Client: What is the target, and where does the binder sit?

Consultant: It is the twitching motility protein PilT, from Bacillota. The site spans two strands, their connecting turn, and a largely hydrophobic stretch of loop and short helix.

Client: The target sequence is: MNQLAELLTKAFHQNASDIHLTVGSVPIFRIDGRLVPYKSNVIQPEDTKEMARSIVSDKLWERLEQEREIDLSHGIAGVSRFRVNIFYQRNNLSLAIRVIPIAIPSLEELELPEVLKK

The starting minibinder, 84 residues long, is: NNGRPLTDAEVFRIGKEVSDQIKDPETRKFLGWLLNEALERARKHKPEVFRALQRMSERQLRRYIRRYLRRLAEVNDIDLEFKQ

Predicted structure:
Amino acid sequence: MNQLAELLTKAFHQNASDIHLTVGSVPIFRIDGRLVPYKSNVIQPEDTKEMARSIVSDKLWERLEQEREIDLSHGIAGVSRFRVNIFYQRNNLSLAIRVIPIAIPSLEELELPEVLKK
Amino acid sequence: NNGRPLTDAEVFRIGKEVSDQIKDPETRKFLGWLLNEALERARKHKPEVFRALQRMSERQLRRYIRRYLRRLAEVNDIDLEFKQ
Repeated sequence: MNQLAELLTKAFHQNASDIHLTVGSVPIFRIDGRLVPYKSNVIQPEDTKEMARSIVSDKLWERLEQEREIDLSHGIAGVSRFRVNIFYQRNNLSLAIRVIPIAIPSLEELELPEVLKK
Repeated sequence: NNGRPLTDAEVFRIGKEVSDQIKDPETRKFLGWLLNEALERARKHKPEVFRALQRMSERQLRRYIRRYLRRLAEVNDIDLEFKQ
């Protein structure tokens, strides 16, 4: 599990709604509306770059470099789905991440010829 | 399947074979996990729904699972593409 996946997994299990990753501070989780520092080393420029690289395609990376900001969806199997905003702040990357509840519709909600007939 | 119902194992195997056709590796892992969760929930808690899947031909079940994977992707705001 990479650095970002570890952080997101830990945030999810602490019931965080948001994760903020900015150079110069520790990771910040939003839990029950409060900002909670995550006990770790202070985030360095290489950390946010590596974390962003772990989830951003080459095409989206080009867009990030041109527009200085991107928004994407990211899922971790066994954990949850996340809305990730990545942007430059004083020439360093920052990540603002929201935990999104997953949805698993019931199988019978689709039109199945055999299921629908019953 | 020559008119016999598919076994539990065959349903899950076909599910994996279809999800393995997802182009992007990360999407494949995530939607594959959700598909297995949906199938397990049906097997445990909605046996009549699961039996309806078992009565399909393999071709019918693959088509259904592809449609269901598209629904899973839609409700979770995931871009989904299959190989070929």

How should I read the results?

Consultant: Every structure and outcome here is computed, with no experimental confirmation. Each round makes replacements in the best binder so far, the template, and is compared with it.

Client: Suppose p.Leu34Met and p.Arg55Pro are present. Does the binder become a poorer one?

Consultant: No, it is predicted to be about as good, so the template stays. In helix 2, Met34 keeps leucine's contact with target Ile104 but loses Ile102. In helix 3, Pro55 grazes target Leu116, where arginine has no steady partner. Both seem tolerated.

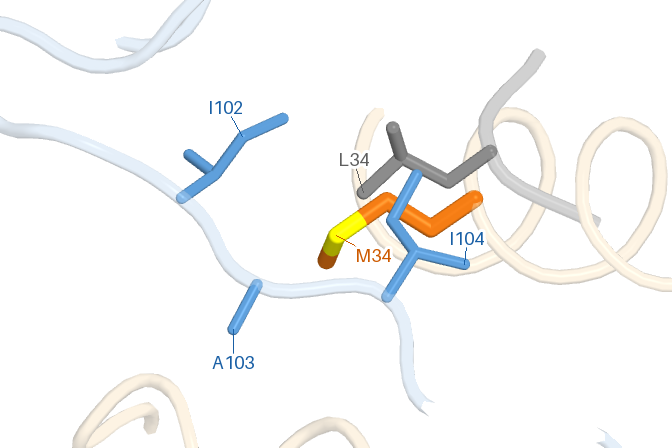
Binder p.Leu34Met beside target Ile102 and Ile104, with the old side chain gray, the new orange and target residues blue. Only one of the repeated predictions is pictured each time, with dashes for its possible hydrogen bonds; the text follows the consensus of the predictions, so the two can differ.

Client: Do p.Phe30His and p.Leu53Val hurt binding?

Consultant: Yes, they hurt predicted binding. Phe30, in helix 2, lies against target Gly75, Ile76, Ser80 and Arg81; the more polar histidine keeps only Arg81. Val53 settles against target Leu112, which leucine only skims, so the loss at position 30 is the likelier cause.

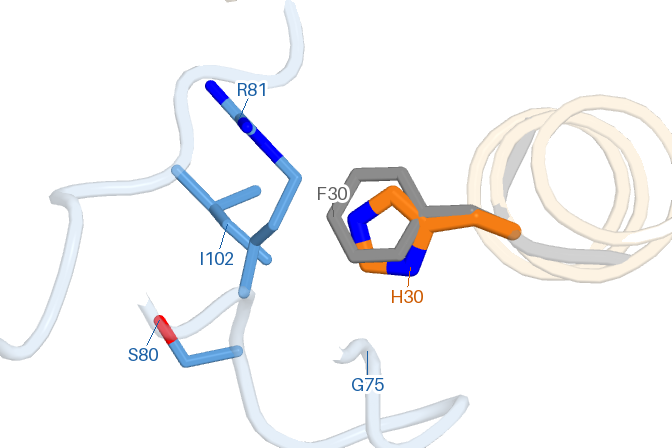
Binder p.Phe30His near target Gly75, Ser80 and Arg81, with the old binder laid onto the new pose.

Client: Would p.Glu37Lys with p.Tyr64Phe hurt the binder's grip?

Consultant: No, the modelled grip improves, and this becomes the template. Lys37 touches target Ile104, as glutamate does. In helix 4, Phe64 gives up tyrosine's hydrogen bond to the target's Leu107 backbone but stays against Leu107, Leu110 and Leu112. Binder Asn76 gains a hydrogen bond to target Arg81. A plain ring may suit those leucines, though neither replacement is tested alone.

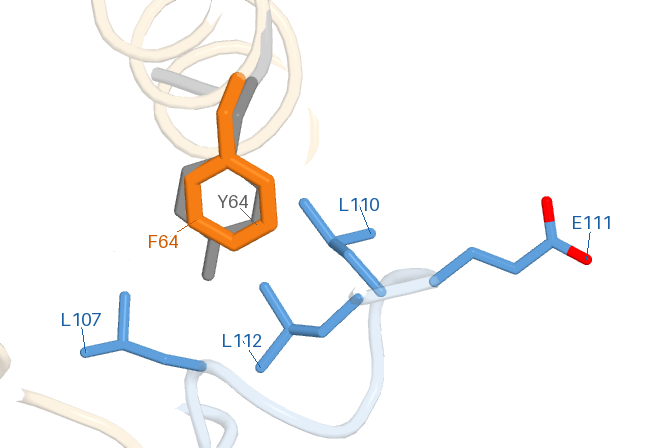
Binder p.Tyr64Phe among target Leu107, Leu110 and Leu112.

Client: Do p.Ala38Met and p.Ala52Asp compromise recognition of the target?

Consultant: Yes, predicted recognition is badly compromised. Ala38, in helix 2, rests on target Leu107, whereas the longer methionine meets Ile104 instead. Asp52 presses a charge against target Leu112, which alanine hardly reaches. Crowding, a poorly solvated carboxylate or both could be responsible.

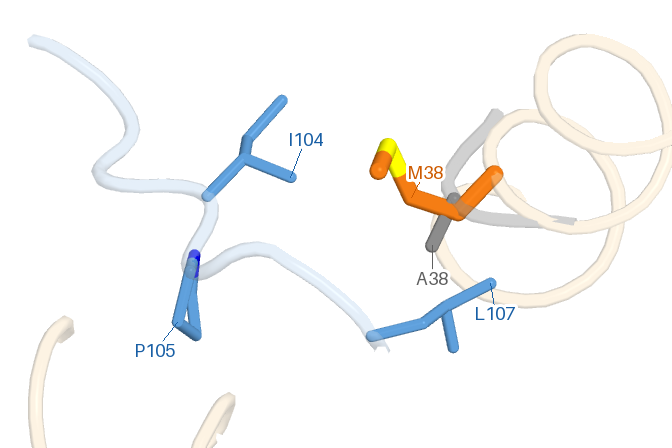
Binder p.Ala38Met near target Ile104, Pro105 and Leu107.

Client: Do p.Leu39Phe, p.Val75Ala and p.Asp77Glu bring about stronger binding than the template's?

Consultant: Yes, stronger binding is predicted, and all three join the template. Phe39 packs against target Leu107, which leucine only brushes. Binder Ala75 keeps target Pro105 but loses Ala103. In the loop after helix 4, Glu77 forms salt bridges with target Arg81 and Arg83, probably because it reaches farther than aspartate. The credit cannot be divided.

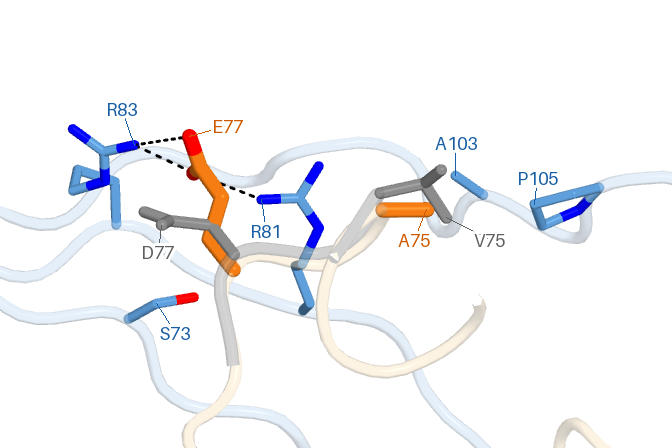
Binder p.Val75Ala and p.Asp77Glu with target Arg81, Arg83, Ala103 and Pro105.

Client: Where does the variant with p.Trp33Tyr and p.Arg41Met stand relative to the template?

Consultant: Far behind in predicted binding. Trp33, in helix 2, spans target Ala77, Gly78, Val79 and Ile102, while tyrosine reaches only Gly78. Binder position 41 skims target Ile104 either way, which suggests that losing the broad indole ring matters more.

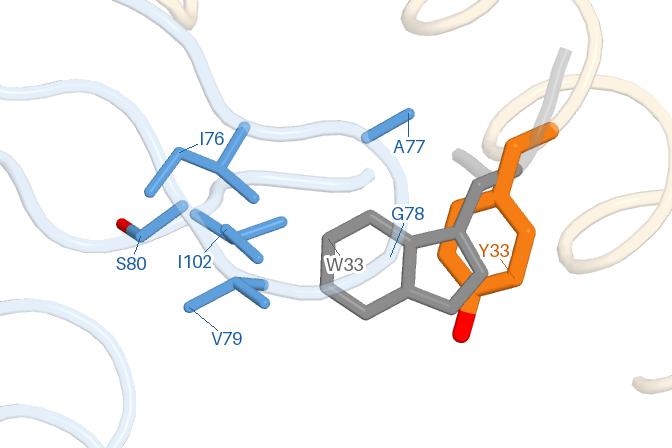
Binder p.Trp33Tyr beside target Ala77, Gly78, Val79 and Ile102.

Client: Suppose p.Phe30Pro, p.Trp33His and p.Arg55Phe are present. Is this a poorer binder?

Consultant: Yes, a much poorer one is predicted. Pro30 and His33 lose the hold their predecessors have on target Gly75 through Val79 and on Ile102, and proline may also distort helix 2. Phe55 merely trades a faint touch on target Leu116 for one on Val115.

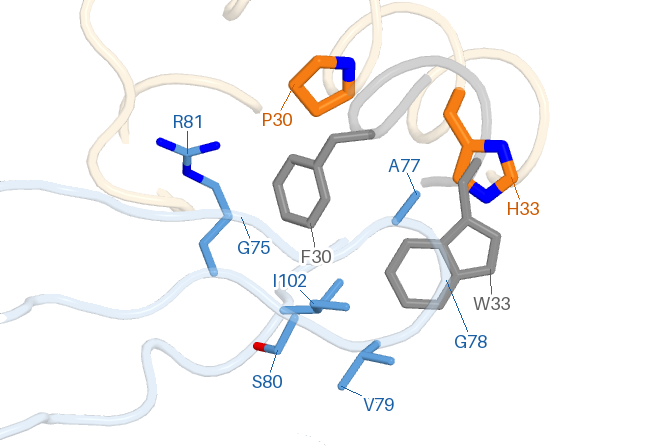
Binder p.Trp33His and p.Phe30Pro near target Gly75, Ala77, Val79 and Ile102.

Client: Do p.Leu34Glu, p.Arg55Val and p.Glu77Tyr hurt binding?

Consultant: Yes, computed binding suffers greatly. Glu34 loses target Ile102 and puts a charge beside hydrophobic Ile104. Binder Tyr77 forfeits both salt bridges. Either loss could outweigh the contact that Val55 makes with target Val115.

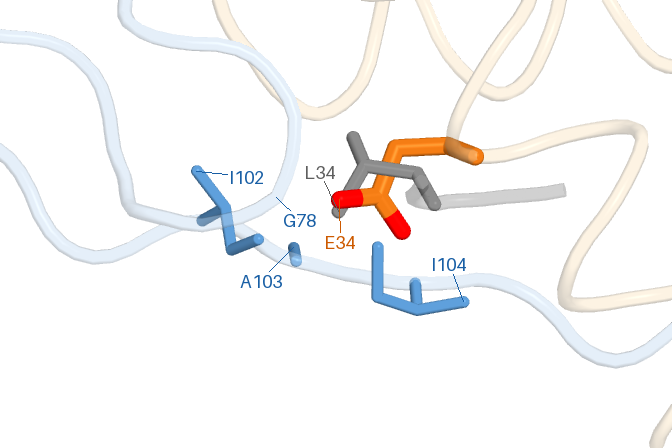
Binder p.Leu34Glu beside target Ile102 and Ile104.

Client: Would p.Phe39Leu, p.Asn76Ser and p.Glu77Trp hurt the grip?

Consultant: Yes, they are expected to weaken it sharply. Binder Asn76, in helix 4, hydrogen-bonds to target Ser73, Arg81 and Ala103; serine retains only a backbone bond to Arg81. Trp77 cannot replace glutamate's salt bridges, and Leu39 falls back to brushing target Leu107. Losing the polar network plausibly explains much of the drop.

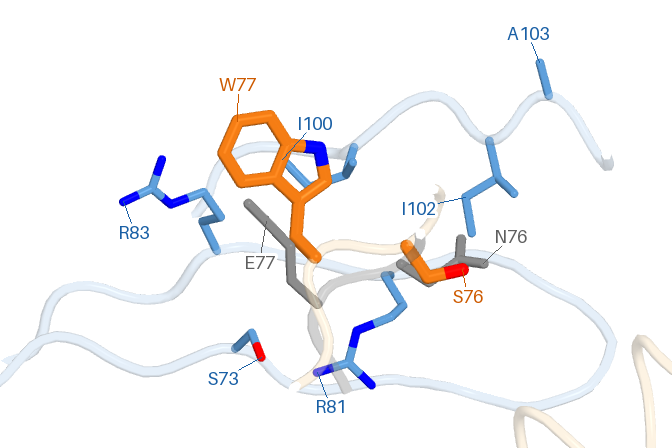
Binder p.Asn76Ser and p.Glu77Trp with target Ser73, Arg81, Arg83 and Ala103.

Client: Do p.Phe39Ile, p.Leu72Ser and p.Asn76Tyr compromise recognition?

Consultant: Yes, severely, according to the prediction. Ile39 scarcely reaches target Leu107, and Ser72, in helix 4, loses leucine's contact with target Ile104. Binder Tyr76 still bonds to the target's Ala103 backbone and lies against Arg81 and Ile102, but the bonds to Ser73 and Arg81 disappear. Both packing and polar fit seem to suffer.

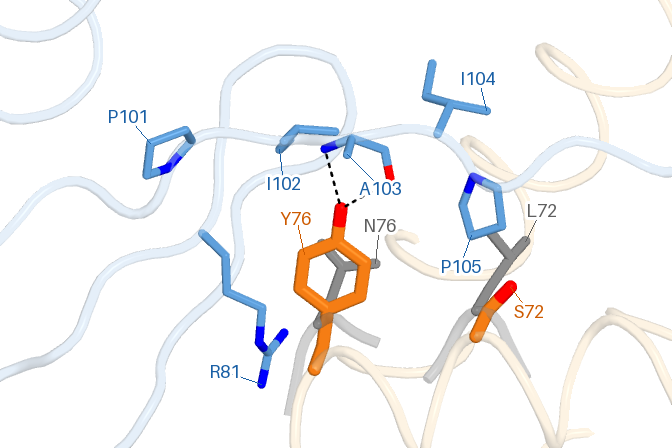
Binder p.Asn76Tyr and p.Leu72Ser near target Arg81, Ile102, Ala103 and Ile104.

Client: Do p.Ala38Trp and p.Ala75Tyr bring about stronger binding?

Consultant: No, predicted binding weakens drastically. The template's two alanines sit against target Leu107 and Pro105, respectively. Large rings may not fit there, but the variant cannot be placed reliably, so no new contacts can confirm that.

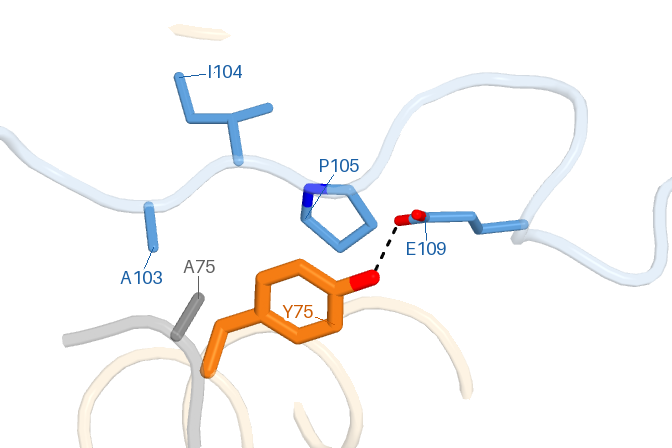
Binder p.Ala75Tyr near target Ala103, Pro105 and Glu109.

Client: Where do p.Ala38Tyr and p.Val49Tyr leave the binder relative to the template?

Consultant: Far behind, as modelled. Tyr38 keeps target Leu107 and adds Ile104, while Tyr49, in helix 3, keeps target Leu107 and swaps Glu108 for Leu112. However, binder Phe39 and Phe64 both lose Leu107. The new rings appear to displace existing packing.

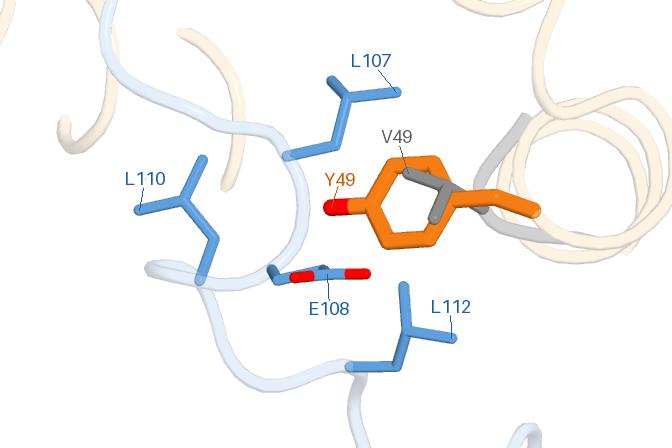
Binder p.Val49Tyr beside target Leu107, Glu108 and Leu112.

Client: Suppose p.Leu72Ala and p.Ala75Thr are present. Does the binder get poorer?

Consultant: Yes, far poorer in the prediction. Ala72 touches target Pro105 instead of Ile104, and Thr75 stays on Pro105. Binder Leu34 and Lys37 also lose target Ile102. Shortening the leucine while enlarging its neighbour may shift how the helices sit.

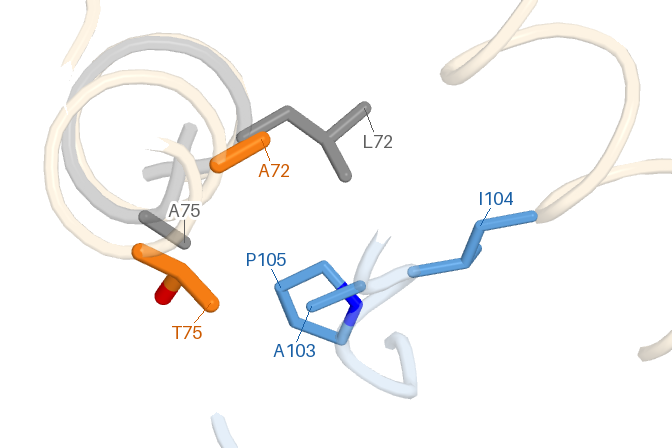
Binder p.Ala75Thr and p.Leu72Ala with target Ala103, Ile104 and Pro105.

Client: Do p.Tyr68Met, p.Arg71Tyr and p.Asn76Val hurt binding?

Consultant: Yes, predicted binding falls steeply. In the template's helix 4, Tyr68 bonds to the target's Pro105 backbone and contacts Leu107 and Leu110, while Arg71 pairs with target Glu109. The replacements remove that hydroxyl, that charge and the Asn76 amide. With no trustworthy arrangement for the variant, the cause remains uncertain.

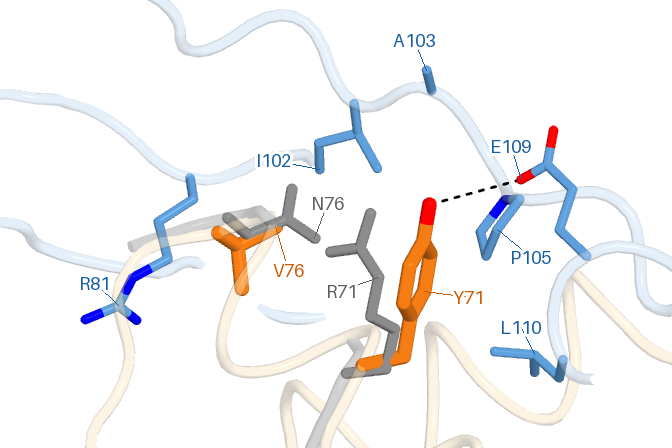
Binder p.Asn76Val and p.Arg71Tyr near target Arg81, Ala103, Pro105 and Glu109.

Client: Would p.Val49Asp with p.Asn76Val hurt the grip?

Consultant: Yes, the expected grip is much weaker. No dependable complex emerges, so any explanation rests on the template. Asp49 would put a negative charge where valine meets target Leu107 and Glu108, inviting repulsion, and binder Val76 has no side-chain group for hydrogen bonding.

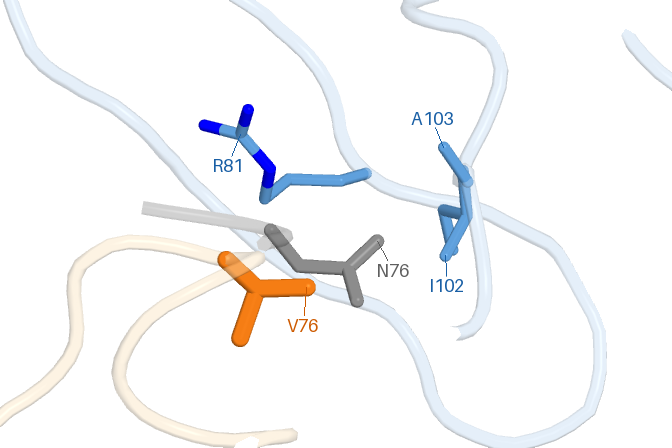
Binder p.Asn76Val beside target Arg81, Ile102 and Ala103.

Client: Do p.Val49Asn, p.Tyr68Trp and p.Leu72Tyr compromise recognition?

Consultant: Yes, modelled recognition is heavily compromised, and the binder's position is too uncertain to read contacts from. Asn49 would bring polarity to target Leu107, while Trp68 and Tyr72 might crowd the target's Ile104 and Pro105, where the original side chains fit.

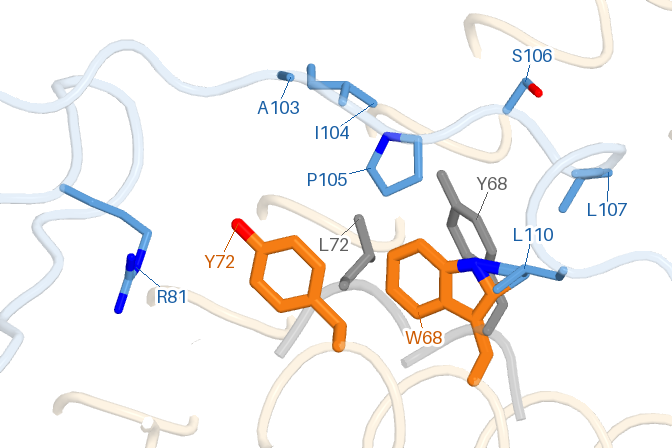
Binder p.Tyr68Trp and p.Leu72Tyr with target Ile104, Pro105, Leu107 and Leu110.

Client: Do p.Ala38Leu and p.Lys46Met give stronger binding than the template's?

Consultant: No, computed binding weakens greatly. Leu38 meets target Ile104 rather than Leu107, and binder Leu34 loses Ile104, which suggests crowding. In the loop after helix 2, Met46 gives up lysine's salt bridge to target Glu108 and finds no lasting partner.

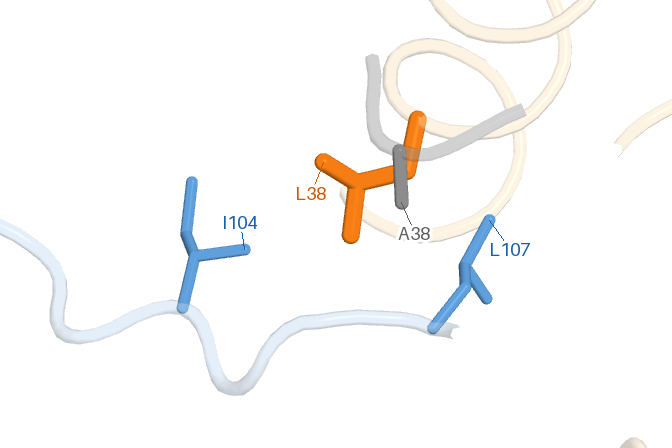
Binder p.Ala38Leu near target Ile104 and Leu107.

Client: Which design is best overall?

Consultant: The template from round five, carrying p.Glu37Lys, p.Leu39Phe, p.Tyr64Phe, p.Val75Ala and p.Asp77Glu. It is predicted to bind far better than the start, with a confidently modelled interface.

Its sequence is: NNGRPLTDAEVFRIGKEVSDQIKDPETRKFLGWLLNKAFERARKHKPEVFRALQRMSERQLRRFIRRYLRRLAEANEIDLEFKQ

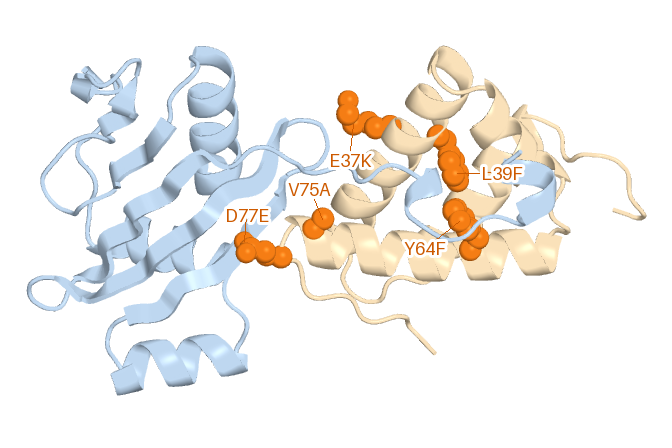
The whole final complex, with the target pale blue, the binder pale orange and side chains that differ from the start as orange spheres.

Client: So what does this target want from a binder?

Consultant: The predictions favor a hydrophobic face with polar anchors at its edges. Aromatic Phe30 and Trp33 cover the target's Gly75 to Val79 turn, while Leu34, Lys37 and Leu72 meet target Ile104. Binder Phe39, Val49, Phe64 and Tyr68 surround target Leu107. For anchors, they favor binder Asn76 for its hydrogen bonds, Glu77 facing target Arg81 and Arg83, and positive Lys46 and Arg71 facing target Glu108 and Glu109.

They disfavor enlarging the binder's alanines at 38 and 75, shrinking its rings at 30 and 33 or its leucine at 72, and placing acidic residues at 34, 49 or 52, against hydrophobic target surface. Because every round combines replacements, each single-position preference remains an inference.